The target is a bacterial 2-iminobutanoate/2-iminopropanoate deaminase.

Target sequence: MSEKQVIGEPLVIDGRRLSLSRAVRAGDFVYLTGQVPMQDGAVMTKGAIEDQTRVVLDDITATLAVAGCTRDDVVKAMVWLTDRSDFPGFDLVYGEYFPNDPPARSAVVTDLLVDVRVEVEVVAYKPLARA

Starting nanobody, numbered sequentially along the chain: QLQLVESGGGLVQPGGSLRLSCEASGFTLDNQPIYWYRQAPGKQRELVAFILGESFIIYADSVKGRFTISRDNAKNTVYLQMNSLRPEDTAIYYCVTAVKIRGRLKAYWGKGTPVTVSS

Co-folded model of the target and the binder:
Amino acid sequence: MSEKQVIGEPLVIDGRRLSLSRAVRAGDFVYLTGQVPMQDGAVMTKGAIEDQTRVVLDDITATLAVAGCTRDDVVKAMVWLTDRSDFPGFDLVYGEYFPNDPPARSAVVTDLLVDVRVEVEVVAYKPLARA
Amino acid sequence: QLQLVESGGGLVQPGGSLRLSCEASGFTLDNQPIYWYRQAPGKQRELVAFILGESFIIYADSVKGRFTISRDNAKNTVYLQMNSLRPEDTAIYYCVTAVKIRGRLKAYWGKGTPVTVSS
């Protein structure tokens, strides 16, 4: 019940293991790393906000699946945008991925550590079967 | 049946103005987000303007100061006033909303209204 379980392969960039996990399960909750747009193993520095958002949410969906979760299990999303004018394009795509009972959401504008337009982090709730 | 119908497009000289209208039928625009997108020949669709409610308004940087979005809930219509038009504003303009039907959110796109800015 109190055990922390790391989910997914370690992240290694340029021969260095980064000090983060792709996802961590703690009890009934699964916490995913912040996801930036990635394409062909590299940061996706170009593309419209709609394209970057799809890539991010597809990668989040894949990580959820490794953890035994679907997008319907997501209860919280944190959204970081680099430009206020990108919110509507982000939001339109986001609604396609969370059409049913969407998670609680925070969205803000801020600088990001890489040259992208969006980063998203989610938390899922998926109770495990118990004896 | 839910529909969005755009109108008001046409041919205009650089520096001119047009007002686009987006009329909704089958639902009310009250509190619905309305997006204006445009698609120039050979390019992907891009956001132009967004309105939610009366005061949550966002414009693309390329149109700030020249375009104004507004709504008239009594007429179930959203407007895009386009001033100081430039040739790069030439595109088909689409009105878009997202509505929840049977518990599922779905985007609805109008058929588009063409705008040509040319001398």
């Amino acid at each position: 019940m109190s055990e922390k379980q790391v989910i997914g392969e370690p992240l290694v960039i340029d021969g260095r293991r980064l000090s983060l996990s792709r996802a961590v399960r703690a009890g009934d909750f699964v916490y995913l790393t912040g996801q930036v747009p990635m394409q062909d193993g590299a940061v996706m520095t170009k593309g419209a906000i709609e394209d970057q958002t799809r890539v991010v949410l597809d990668d989040i969906t894949a990580t959820l699946a490794v953890a035994g979760c679907t997008r319907d299990d997501v209860v919280k999303a944190m959204v970081w945008l680099t430009d206020r004018s990108d919110f509507p394009g982000f939001d339109l795509v986001y609604g396609e991925y969370f059409p049913n009972d969407p998670p609680a959401r925070s969205a803000v504008v801020t600088d990001l550590l890489v040259d992208v337009r969006v980063e998203v982090e989610v938390v899922a709730y998926k109770p495990l079967a118990r004896a | 049946q839910l529909q969005l119908v755009e109108s008001g497009g046409g041919l205009v000289q650089p520096g001119g103005s047009l007002r686009l209208s987006c009329e909704a039928s089958g639902f009310t625009l009250d509190n619905q987000p309305i997006y204006w997108y445009r698609q120039a020949p050979g390019k992907q669709r891009e956001l132009v303007a967004f309105i939610l409610g009366e005061s949550f308004i966002i414009y693309a940087d390329s149109v700030k100061g020249r375009f104004t979005i507004s709504r008239d809930n009594a007429k179930n219509t959203v407007y895009l006033q386009m001033n100081s038009l430039r040739p790069e504003d030439t595109a088909i303009y689409y009105c878009v909303t997202a509505v929840k039907i049977r518990g599922r959110l779905k985007a609805y796109w109008g058929k588009g209204t063409p705008v040509t800015v040319s001398s």

All structures and effects described here are computational predictions, and none has been confirmed by experiment.

The first variant carries Y35→L in CDR1. The binder's Y35 rests against target P88 and L92 and forms a hydrogen bond with target D91. The replacement sharply weakens predicted affinity, so the starting design remains the current lead. No reliable bound structure emerges. Leucine probably cannot reproduce the packing of the flat ring, and it has no hydroxyl to offer D91.

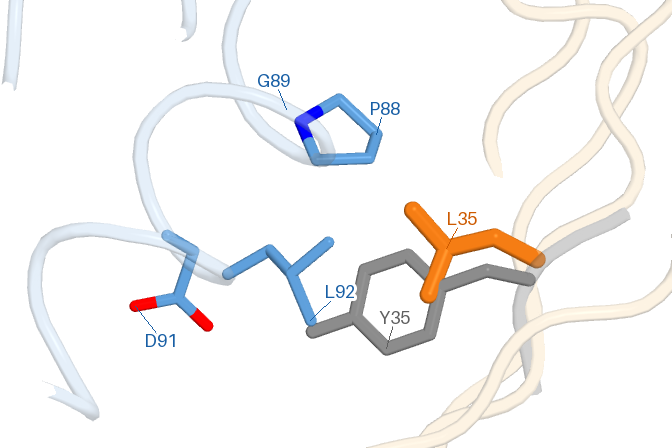
Y35→L, with the old side chain in gray, the new one in orange, and target P88, G89, D91 and L92 in blue. Only one of the repeated predictions is pictured each time, with dashes for its possible hydrogen bonds; the text counts only contacts that most of the models share.

The next variant combines I34→V/G103→R. In CDR1, I34 has no stable contact with the target, while G103 in CDR3 only grazes target P99 and N100. After these replacements, the binder is predicted to bind more tightly, and it becomes the current lead. V34 still makes no stable contact, but R103 forms a salt bridge with target D101, and binder R104 gains a hydrogen bond to target N100. The new charge pair is a plausible cause, although neither replacement is tested alone.

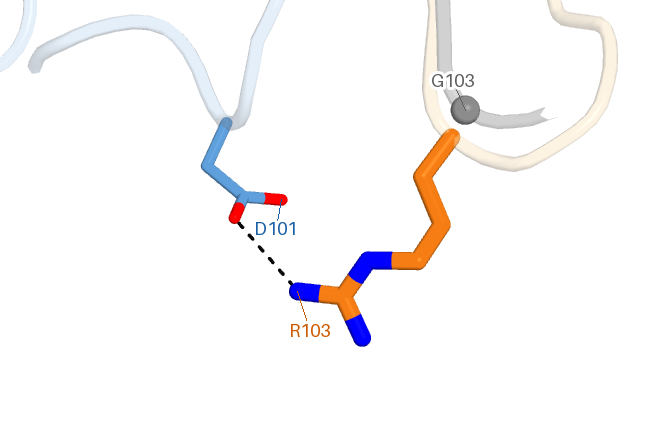
G103→R, shown with target D101.

I58→L alters a CDR2 residue that nestles against target R84, S85, F87 and P88. With this modification, computed affinity falls far below that of the current lead, and the binder can no longer be placed with confidence. Since the two side chains share size and hydrophobicity, shape is the likely issue: isoleucine branches nearer the backbone, which may suit this helical patch.

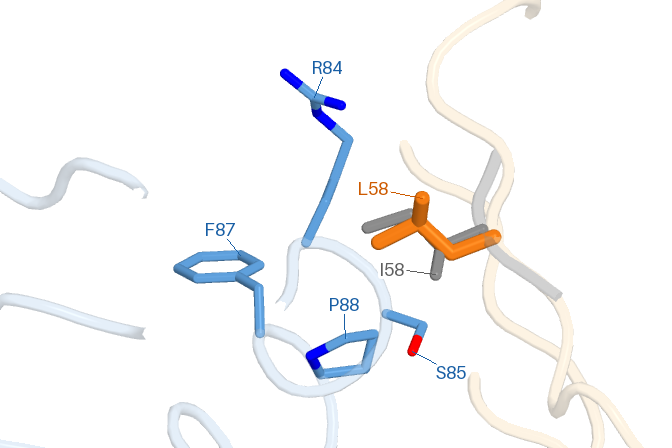
I58→L, shown with target R84, S85, F87 and P88.

I58→K/A107→I changes the same isoleucine together with a CDR3 alanine that lightly brushes target L92. The binder bearing this pair is expected to engage the target far less tightly than the current lead does. Its contacts cannot be assigned reliably. A flexible, positively charged lysine may be a poor match for target F87 and R84, but a contribution from I107 cannot be excluded.

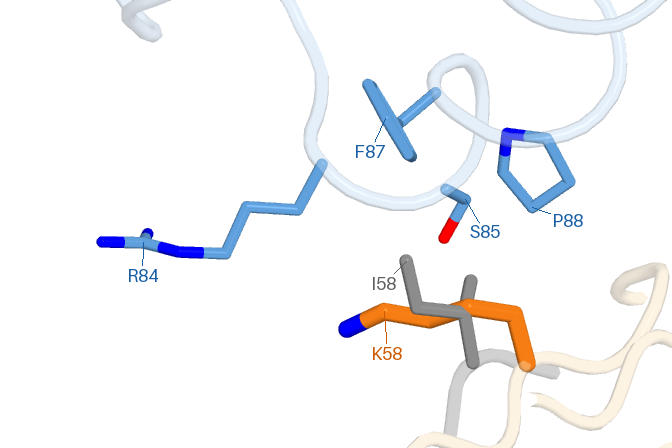
I58→K beside target R84, S85, F87 and P88.

Y35→F removes the hydroxyl that bonds to target D91 and keeps the ring that meets target P88 and L92. In this variant, predicted binding is diminished relative to the current lead. F35 retains both packing contacts but loses the hydrogen bond. Taken with the larger loss for leucine, this suggests that the ring and the hydroxyl each contribute.

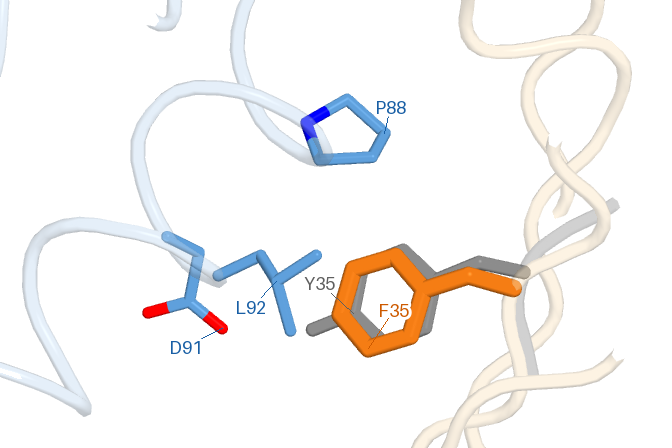
Y35→F, shown with target P88, D91 and L92.

F56→Y adds a hydroxyl to a CDR2 ring that lies against target F87. For this replacement, modelled binding gets much worse than that of the current lead, and no dependable complex is obtained. The hydroxyl may crowd its neighbours or be buried without a hydrogen-bond partner, though there are no contacts to settle the matter.

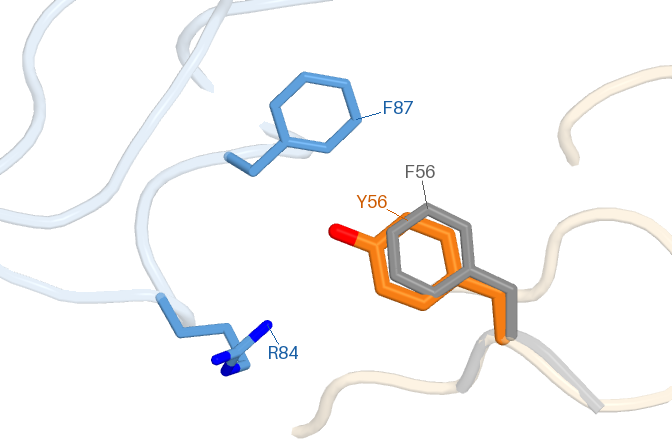
F56→Y near target R84 and F87.

R104→H replaces a CDR3 arginine that contacts target P99 and hydrogen-bonds to target N100. The replacement leaves predicted affinity about as it is, and the current lead is retained. H104 makes both of the same interactions, so the length and charge of arginine appear unnecessary beside this target loop.

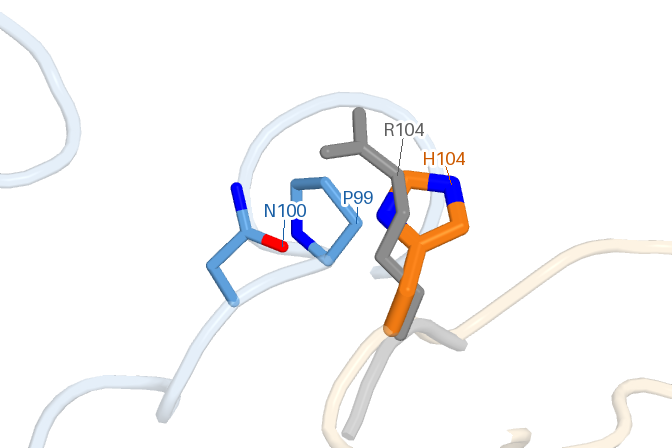
R104→H, shown with target P99 and N100.

F50→A removes a CDR2 ring that sits against target F87 and P88 in the current lead. After this replacement, the binder is expected to bind far more loosely. Its position on the target becomes uncertain. A methyl group covers little of the space a phenyl ring fills, so the likely cost is lost hydrophobic packing.

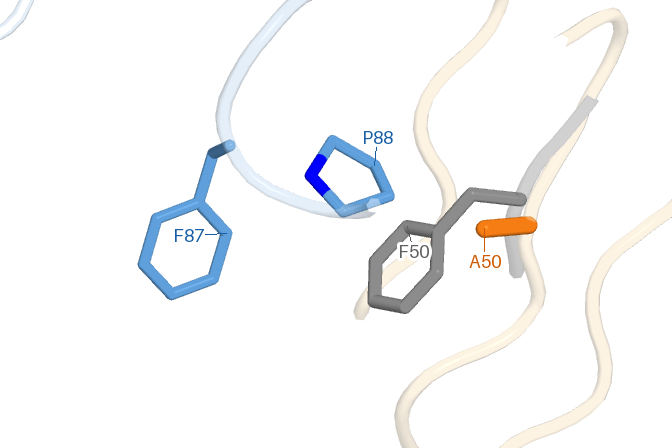
F50→A beside target F87 and P88.

F50→Y/R103→Y changes both that ring and the binder arginine paired with target D101. With the binder modified in this way, computed affinity falls below that of the current lead. Y50 keeps its contact with target P88 but not F87, and Y103 exchanges the salt bridge for a backbone hydrogen bond to target N100. The hydrogen bonds from binder R104 to target N100 and from binder L105 to target P99 also disappear. Poorer packing, a looser hold on the loop, or both could be responsible.

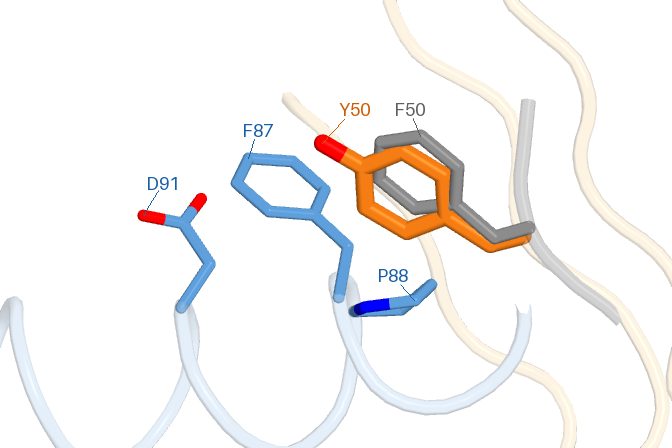
F50→Y, shown with target F87, P88 and D91.

I58→S puts a small polar residue in place of the isoleucine that meets target R84, S85, F87 and P88. The binder bearing serine is predicted to engage the target much less tightly than the current lead, and it has no well-defined placement. Serine probably leaves the patch underfilled. Together with the leucine result, this points to a need for both nonpolar bulk and a particular shape.

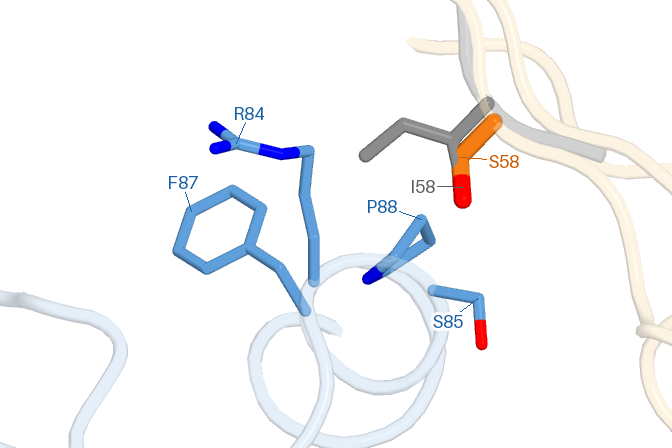
I58→S near target R84, S85, F87 and P88.

L105→E introduces an acid in CDR3, where leucine lies against target G95 and P99 and shares a backbone-to-backbone hydrogen bond with P99. Predicted binding is roughly preserved, and the current lead stands. E105 keeps the packing but not the backbone bond. Elsewhere, binder R103 gains a backbone hydrogen bond to target N100 and binder A107 settles against target L92, while binder Y35 and R104 lose their bonds to target D91 and N100, respectively. These gains and losses may offset one another.

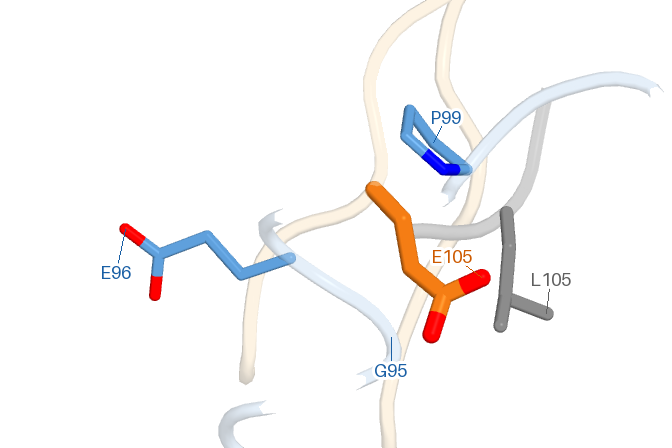
L105→E, shown with target G95, E96 and P99.

V96→Y enlarges a CDR3 residue that touches target L92. In this case, modelled binding gets far worse than that of the current lead, with no trustworthy bound arrangement. Valine probably occupies a confined space, where a tyrosine ring would collide with the target or displace neighbouring binder side chains.

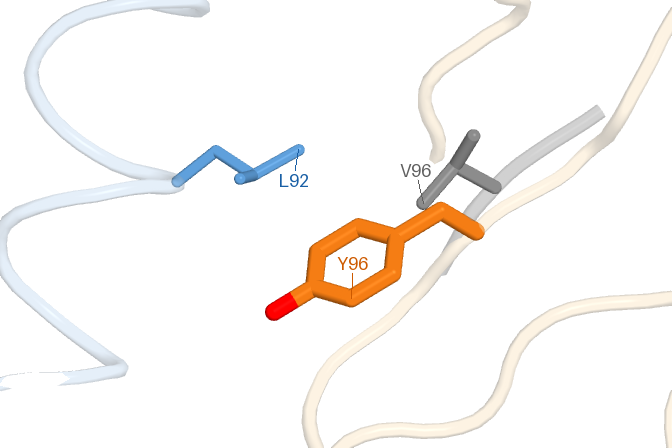
V96→Y beside target L92.

R104→K keeps the positive charge of the arginine that meets target P99 and bonds to target N100. The replacement leaves computed affinity essentially unchanged and is not carried forward. K104 makes only glancing contact with those residues. Their loosening has little effect, which, like the histidine result, suggests that this side chain contributes little.

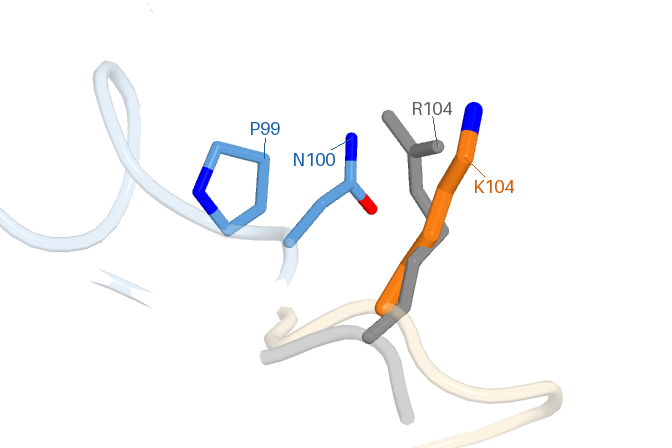
R104→K near target P99 and N100.

F56→N substitutes a short amide for the ring that contacts target F87. After this change, the binder is predicted to bind much more loosely than the current lead. No reliable complex is available to inspect. Both asparagine and tyrosine fare poorly here, consistent with a preference for a wholly nonpolar ring next to F87.

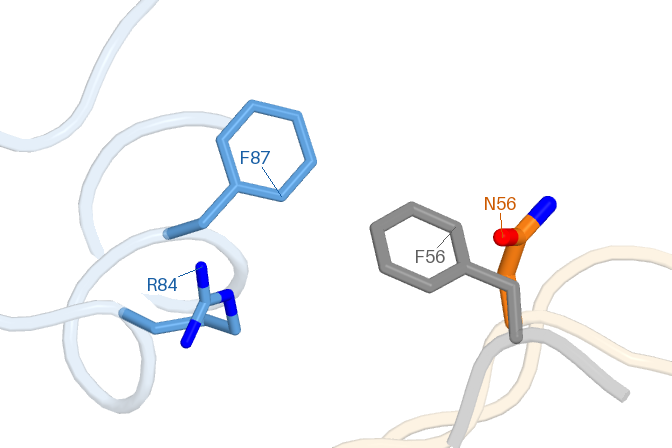
F56→N, shown with target R84 and F87.

K100→M replaces a CDR3 lysine that has no persistent contact with the target. Through this replacement, predicted affinity rises, and the variant becomes the current lead. M100 rests against target P102, and binder R103 now also packs against its salt-bridge partner, target D101. An uncharged, flexible methionine probably suits the nonpolar proline ring better than lysine and may help seat CDR3 along the loop.

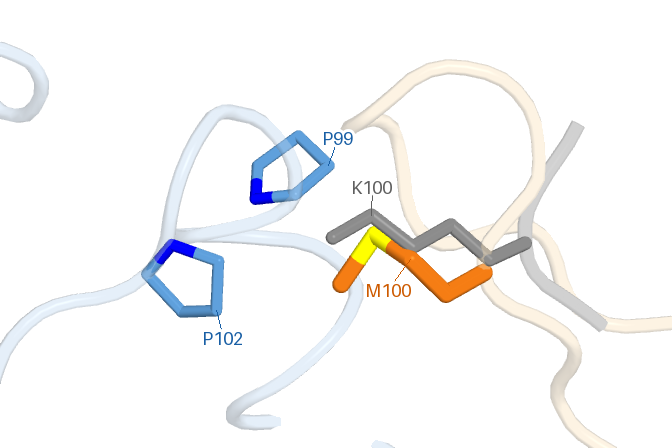
K100→M beside target P99 and P102.

A107→H places a larger, polar ring where the binder's alanine only skims target L92. The binder bearing histidine is expected to engage the target more tightly than the current lead does, and the replacement is kept. H107 forms a hydrogen bond to the backbone of target L92 and lies against L92, G95 and E96. Binder Y37 also gains packing against target E50. Histidine appears to reach helix surface that alanine leaves uncovered while supplying a polar partner for the backbone.

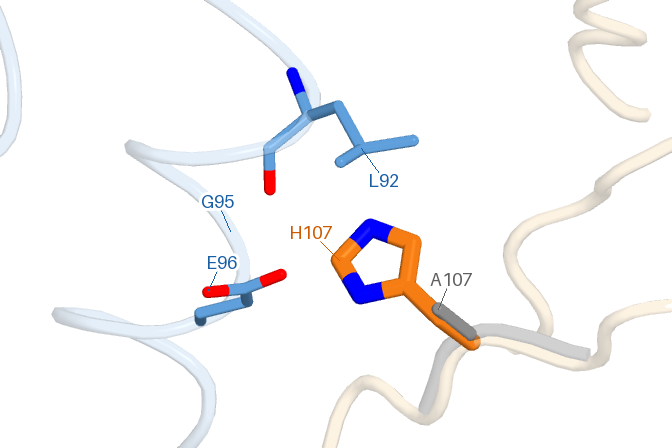
A107→H, shown with target L92, G95 and E96.

The best design overall carries I34→V/K100→M/G103→R/A107→H. Its predicted binding is far better than that of the starting design, and its interface is modelled with confidence.

Final sequence: QLQLVESGGGLVQPGGSLRLSCEASGFTLDNQPVYWYRQAPGKQRELVAFILGESFIIYADSVKGRFTISRDNAKNTVYLQMNSLRPEDTAIYYCVTAVMIRRRLKHYWGKGTPVTVSS

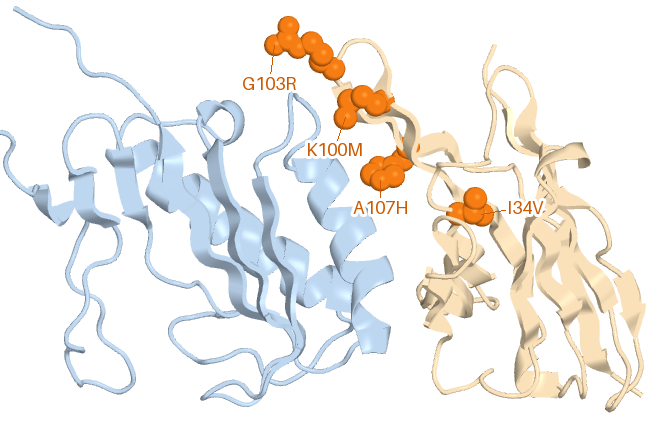
The whole final complex, with the target in pale blue, the binder in pale orange, and side chains that differ from the start as orange spheres.

For this target, the predictions favor a closely fitted, largely hydrophobic surface over the helical residues F87, P88 and L92. On the binder, that means phenylalanines at 50 and 56, isoleucine at 58, a compact valine at 96, and a tyrosine at 35 whose hydroxyl reaches target D91. They argue against shrinking the residues at 35, 50 or 58, adding polarity at 56, or placing a bulky ring at 96. Even conservative replacements such as I58→L and F56→Y carry a large predicted cost.

Around this core, the predictions favor a CDR3 that extends the contact, with a nonpolar methionine at 100 against target P102 and a histidine at 107 that both packs and hydrogen-bonds at target L92. Arginine at 103 opposite target D101 also appears favorable, although the evidence comes only from paired replacements. Binder positions 104 and 105 are more permissive, accepting histidine or lysine at the former and glutamate at the latter with little change in predicted binding.